# Minibinder interface with a DNA-binding helix-turn-helix protein

The binder covers a mostly helical surface of its target, a DNA-binding helix-turn-helix protein. One stretch of this surface carries lysines and aromatic rings, and another mixes small, aliphatic and acidic side chains.

Target sequence: MKQEKLDALKVELFKKKISYKKLAFYIGVSVNTINKRMNGRGEFDCAEATLISDLLGLDVNKRVEFFLSK

Starting binder, 77 residues: SEQERRRREMIAGMTPRQLENYKRTLKRVIATYEREQRAQGRAGSRNFESEDEEFMAKMAERAKTAKETLEEVERAQ

Predicted starting complex, target first:
């Protein structure tokens, strides 16, 4: 379940041509932290989720789907 | 703006621990941007090429918003 949401997030990043380097830079973490998050290690906090949603231009439905649902 | 209103409501609903985590993230965003801005004047230190102008503009806007948000959070405490 959680990995399925992470995979969908990876697809969005790929579609927008946002590398893990750019994502890490945008939210102020290391690239290693992004790798851990994308492999299910740890979680994005509320602020990070908000920043990512803004970066990707996610509508309300996708934001809820990726970050707010179980 | 609508975005600013939603941000204020989110801050007002945060616990003290959530506020501290939010401040930490905002400070990271600001520090990361300022470091990259300094690196842009030194070719060998740049993380992004000049062709990423649109991304760097988005970073600048986010850093400005992060500074404003940090001030709001600190005033709310």
């Amino acid at each position: 379940m959680k990995q399925e949401k992470l995979d969908a997030l990876k697809v969005e990043l790929f579609k927008k041509k946002i590398s893990y380097k750019k994502l890490a830079f945008y939210i102020g973490v290391s690239v290693n932290t992004i790798n851990k998050r994308m492999n299910g290690r740890g979680e994005f906090d509320c602020a990070e989720a908000t920043l990512i949603s803004d970066l990707l231009g996610l509508d309300v439905n996708k934001r809820v789907e990726f970050f707010l649902s179980k | 703006s609508e975005q600013e209103r939603r941000r204020r409501e989110m801050i007002a609903g945060m616990t003290p621990r959530q506020l501290e985590n939010y401040k930490r993230t905002l400070k990271r965003v600001i520090a990361t941007y300022e470091r990259e801005q300094r690196a842009q004047g030194r070719a060998g230190s740049r993380n992004f090429e000049s062709e990423d102008e649109e991304f760097m503009a988005k970073m600048a806007e986010r850093a400005k918003t992060a500074k404003e948000t940090l001030e709001e959070v600190e005033r709310a405490q």

All structures and binding effects here are computed estimates that still need testing by experiment. Each candidate is made from the running best, initially the starting binder, which has no reliable modelled placement on the target. Residues belong to the binder unless marked as the target's.

## Binder helices 2 and 3

If V29W in helix 2 and F55S in helix 3 were made, binding would probably be compromised. One position gains an aromatic ring and the other loses one, but with no dependable pose before or after, the cause stays open.

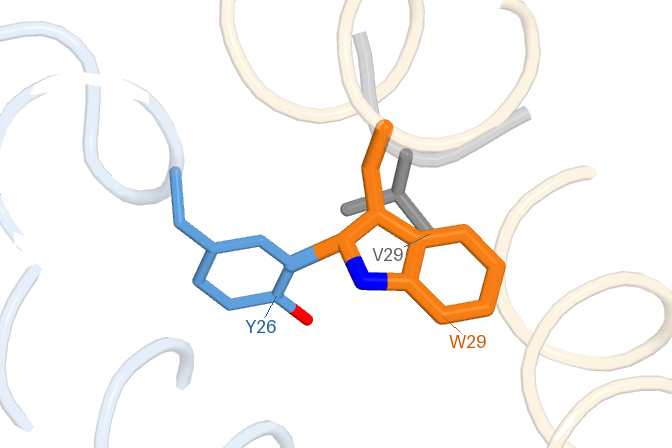
V29W near target Y26, with the old binder laid onto the new pose; close-ups show the old side chain gray, the new one orange and target residues blue. Here and below, any dashes link polar atoms that lie close in one sampled model; the text follows the consensus of the predictions, so the two can differ.

The candidate with D52I and F55I is predicted to underperform the running best. Isoleucines replace an acid in the loop and a ring in helix 3, and the binder's placement remains too uncertain to explain the loss.

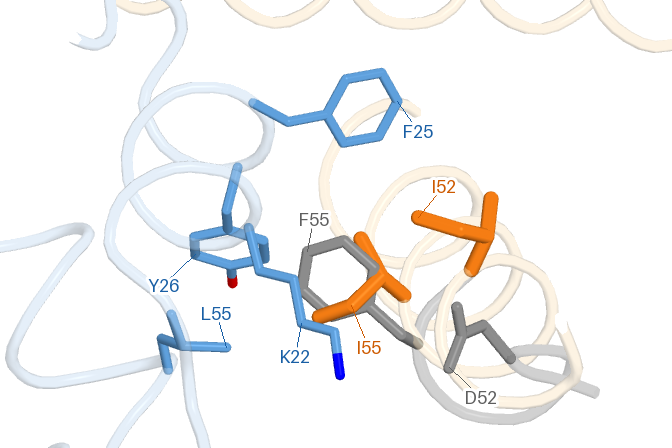
D52I and F55I with target K22, F25, Y26 and L55.

With R28L in helix 2 and M59I in helix 3, modelled binding is weaker than for the running best. Removing a charge and exchanging a flexible side chain for a branched one still gives no settled complex to interpret.

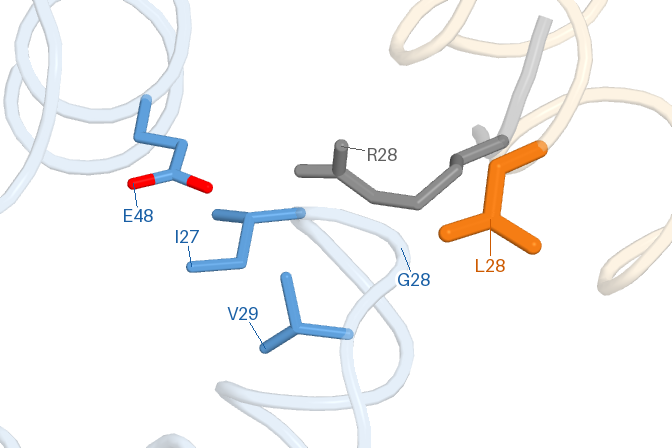
R28L with target I27, G28, V29 and E48.

If the binder carries K58D, it is expected to bind more strongly, and this candidate becomes the running best. A credible pose appears, in which D58 on helix 3 hydrogen-bonds to target Y26. A carboxylate can accept a hydrogen bond from a tyrosine hydroxyl, as a charged lysine cannot, which may help fix the helix in place.

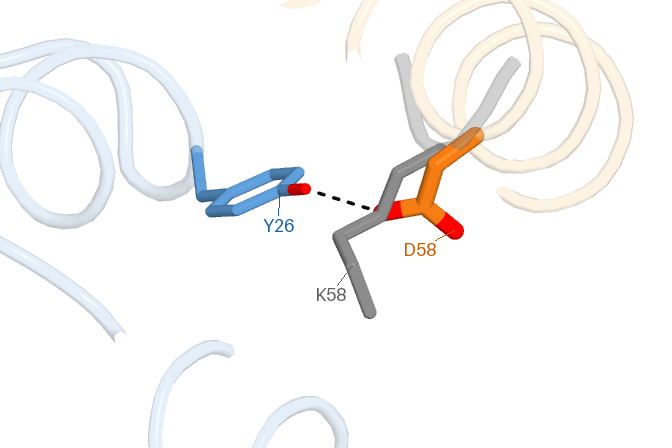
K58D beside target Y26, with the old binder laid onto the new pose.

Introducing Y33L is predicted to raise binding greatly, and the mutation is kept. Y33 in helix 2 rests against target F25 and Y26 and hydrogen-bonds to the latter's backbone, whereas leucine only grazes them. Reduced contact does not explain the gain, though a smaller side chain may let neighbouring residues seat better.

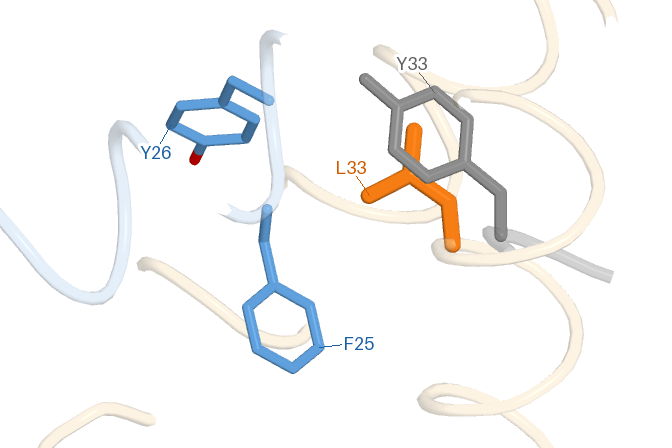
Y33L with target F25 and Y26.

If F48I and R62I were made, binding would probably be severely compromised. In the running best, loop residue F48 lies against target K21, K22 and F25, and R62 in helix 3 against target Y26 and L55. The candidate has no dependable pose. Isoleucine may lack the breadth of the ring, the reach of the arginine, or both.

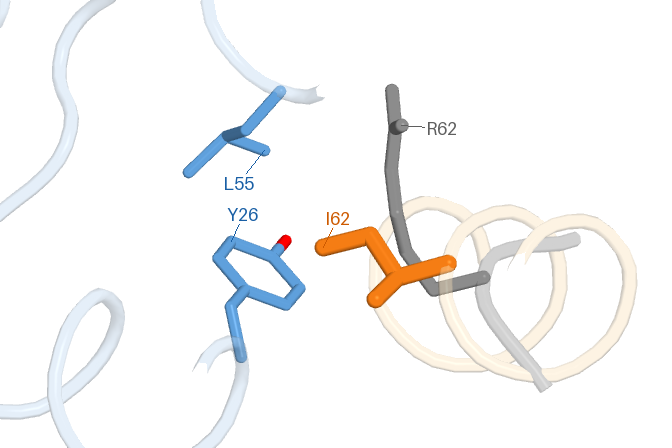
R62I with target Y26 and L55, the variant laid onto the earlier pose.

## Along target residues C46 to R63

The candidate with Q18Y and T65K falls far short of the running best in predicted binding. Beforehand, Q18 in helix 2 contacts target C46, and T65 in helix 3 brushes target D54; afterwards, the placement is uncertain. Crowding by the tyrosine is plausible but cannot be separated from the lysine's effect.

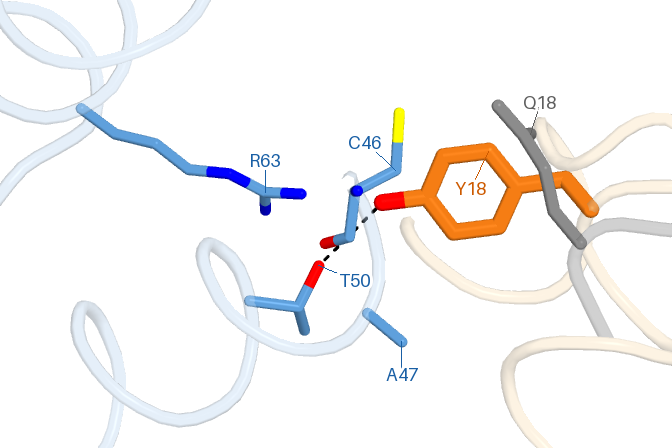
Q18Y with target C46, A47, T50 and R63.

With A66L in place, computed binding is weaker. A66 in helix 3 has no lasting target contact, and leucine only just reaches target L51. Meanwhile Q3 loses its hydrogen bond to the backbone of target D54, R6 leaves target D59, and R62 leaves target L55. The extra bulk seems to shift the binder.

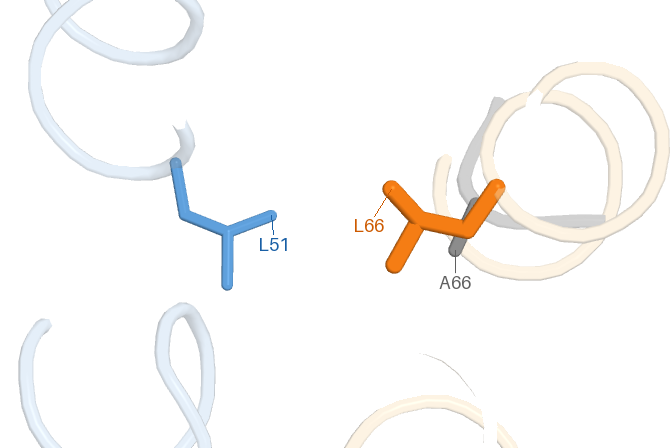
A66L beside target L51.

If the binder carries M10W, it is expected to bind about as strongly, so the running best stands. M10 in helix 1 sits against target T50 and R63, and tryptophan also covers target S53 and D54. That gain may be offset by losing the Q3 hydrogen bond and the contact between F48 and target K21.

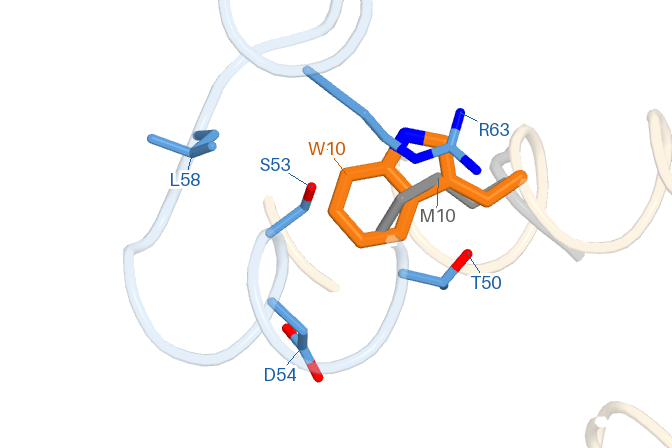
M10W with target T50, S53, D54, L58 and R63.

Introducing M10E and Y22H is predicted to lower binding sharply. Y22 in helix 2 covers target A47, T50 and L51, next to the patch under M10, and the candidate no longer docks reliably. Both replacements are more polar, so either could spoil this packing.

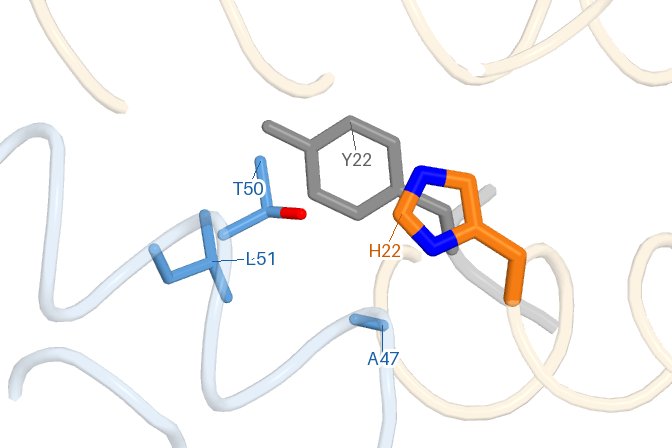
Y22H with target A47, T50 and L51.

If R6E and D52L were made, binding would probably suffer greatly. R6 in helix 1 lies along target D59, and loop residue D52 forms a salt bridge with target K22. The mutations put an acid where it could be repelled and remove the lysine's partner. Either might explain why no clear pose remains.

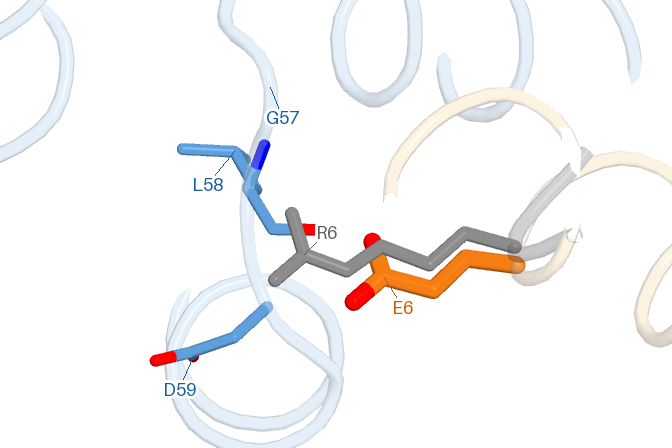
R6E with target G57, L58 and D59, the variant laid onto the earlier pose.

The candidate with M10Y and M59I is predicted to outperform the running best, and both mutations carry forward. Y10 keeps methionine's contacts, extends to target S53, D54 and V60, and hydrogen-bonds to the backbone of target S53 and L58. R6 gains a salt bridge with target D54 and contact with target G57, and E9 meets target V60, although the Q3 hydrogen bond goes.

Position 59 makes no consistent contact before or after, so tyrosine is the likelier contributor, though it is not tested alone. Its hydroxyl may supply an anchor that tryptophan lacks.

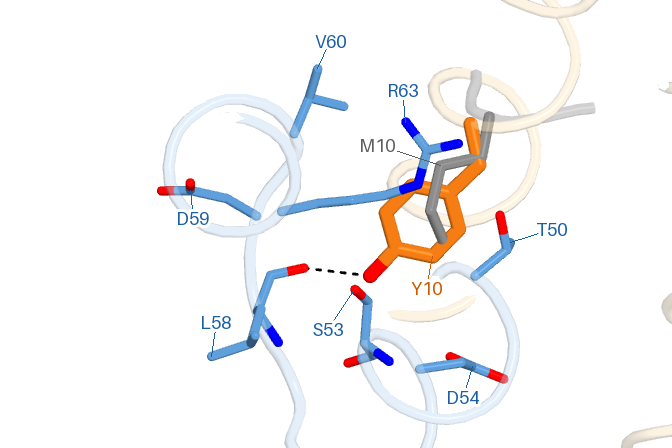
M10Y with target T50, S53, D54, L58, V60 and R63.

## The binder's long loop and flanking helices

With N47L and E49P in the loop, modelled binding is stronger, and both join the running best. N47 has no stable target contact, but L47 lies against target F25 and its backbone hydrogen-bonds to target K21. F48 and E51 also gain packing against target K22. Position 49 stays off the target, so proline may stiffen the loop while leucine adds nonpolar contact; their shares are unknown.

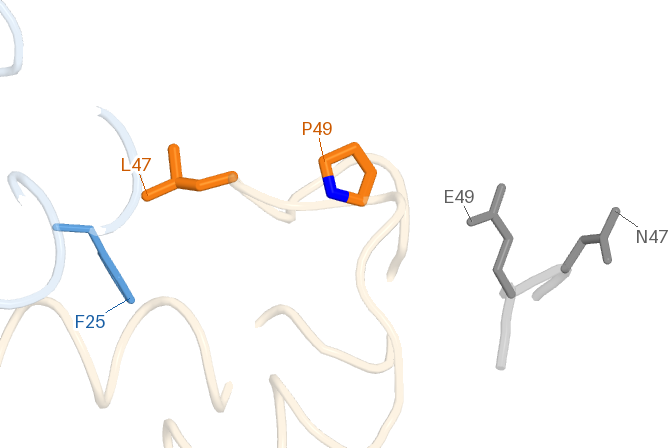
N47L and E49P with target F25, the old binder laid onto the new pose.

If the binder carries A31S, it is expected to bind about as strongly, and alanine stays. Neither small side chain engages the target from this helix 2 position, consistent with the lack of effect.

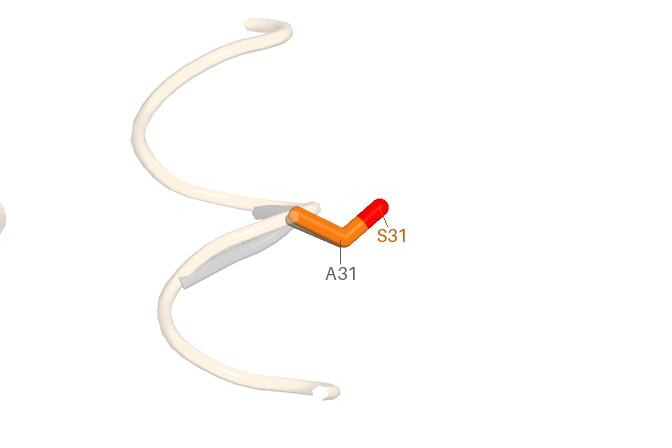
A31S, with no target residue close enough to draw.

Introducing D58K is predicted to lower binding. Restoring the original lysine replaces the hydrogen bond to target Y26 with a glancing contact, supporting the idea that this position benefits from an acceptor.

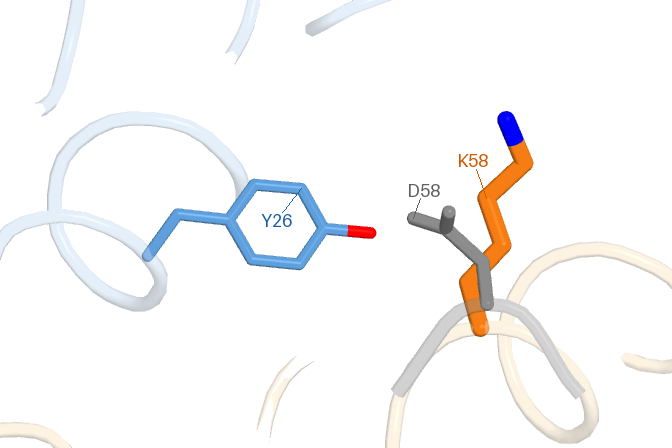
D58K beside target Y26.

If E68R were made, binding would probably be little changed, and it is not adopted. Neither residue at this helix 3 position holds a target contact. F55 loses its packing against target Y26, at no evident cost.

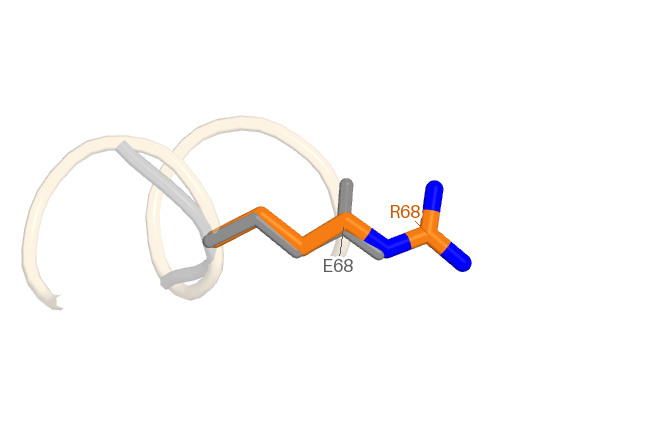
E68R, with no target residue near enough to show.

## Binder helices 1 and 3

The candidate with R6K and R62M is predicted to underperform the running best by a wide margin. R6 contacts target G57 and D59, while R62 spans target Y26 and L55, and replacing both leaves the pose unresolved. Lysine keeps the charge and methionine much of the length, which suggests that arginine's flat guanidinium group matters at one or both sites.

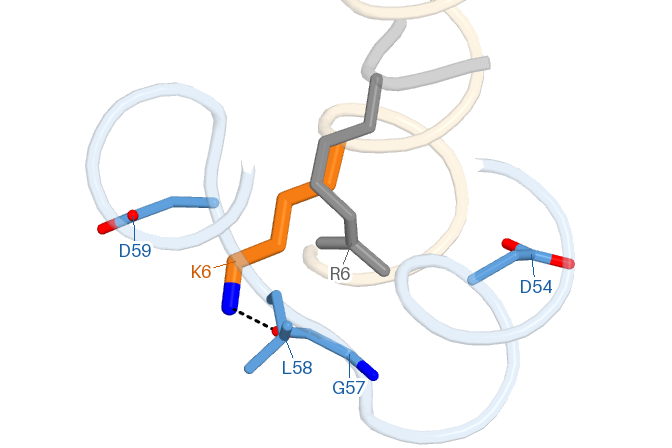
R6K with target D54, G57, L58 and D59.

With Y10T and F55D in place, computed binding is much weaker. T10 hydrogen-bonds to target R63 but gives up tyrosine's broad packing and its bond to the backbone of target L58. D55 forms a salt bridge with target K22 in place of phenylalanine's packing against target K22 and Y26. R6, R7 and E9 lose contact with target G57, D54 and V60 respectively, while L33 gains contact with target Y26. The new interactions apparently cannot make up for the lost packing.

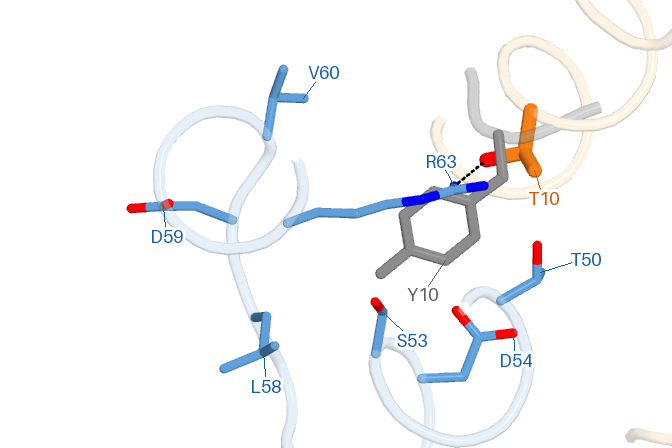
Y10T with target T50, S53, D54, L58, V60 and R63.

If the binder carries R62E, it is expected to bind far less strongly. The arginine lying across target Y26 and L55 gives way to a shorter acid, and no trustworthy pose remains. Isoleucine and methionine also appear here in much weaker candidates, so arginine's reach and positive charge may both count, although only glutamate is tested alone.

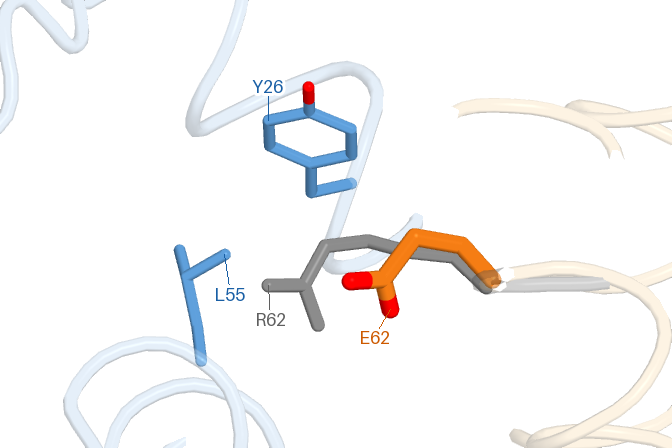
R62E with target Y26 and L55, the variant laid onto the earlier pose.

## The whole interface

The best design overall carries M10Y, Y33L, N47L, E49P, K58D and M59I. Its interface is confidently modelled, and its predicted binding is far better than the starting binder's.

Final sequence: SEQERRRREYIAGMTPRQLENYKRTLKRVIATLEREQRAQGRAGSRLFPSEDEEFMADIAERAKTAKETLEEVERAQ

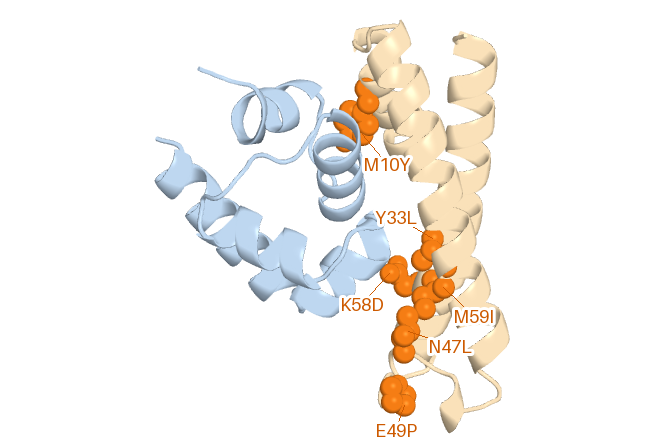
The final complex, with the target pale blue, the binder pale orange and side chains that differ from the start as orange spheres.

Around target F25 and Y26, the predictions favor leucine over tyrosine at binder position 33, a hydrogen-bond acceptor such as aspartate at 58, and arginine at 62. These have the clearest support, from single mutations. In the loop they favor L47 together with P49. L47, F48 and, in the final model, I59 gather around target F25, while F55 meets target K22 and Y26 and E51 pairs with that lysine.

Along target C46 to R63, they favor tyrosine at binder position 10, combining broad packing with a hydrogen bond to the target backbone, and keeping R6, Q18 and Y22. This evidence comes from paired mutations and is less certain for each residue.

The predictions argue against leucine's bulk at 66, lysine at 58 and an acid at 62, and, more tentatively, against trading the rings at 10, 22, 48 and 55 for smaller or more polar side chains. The changes tried at 31 and 68, off the interface, offer no predicted benefit.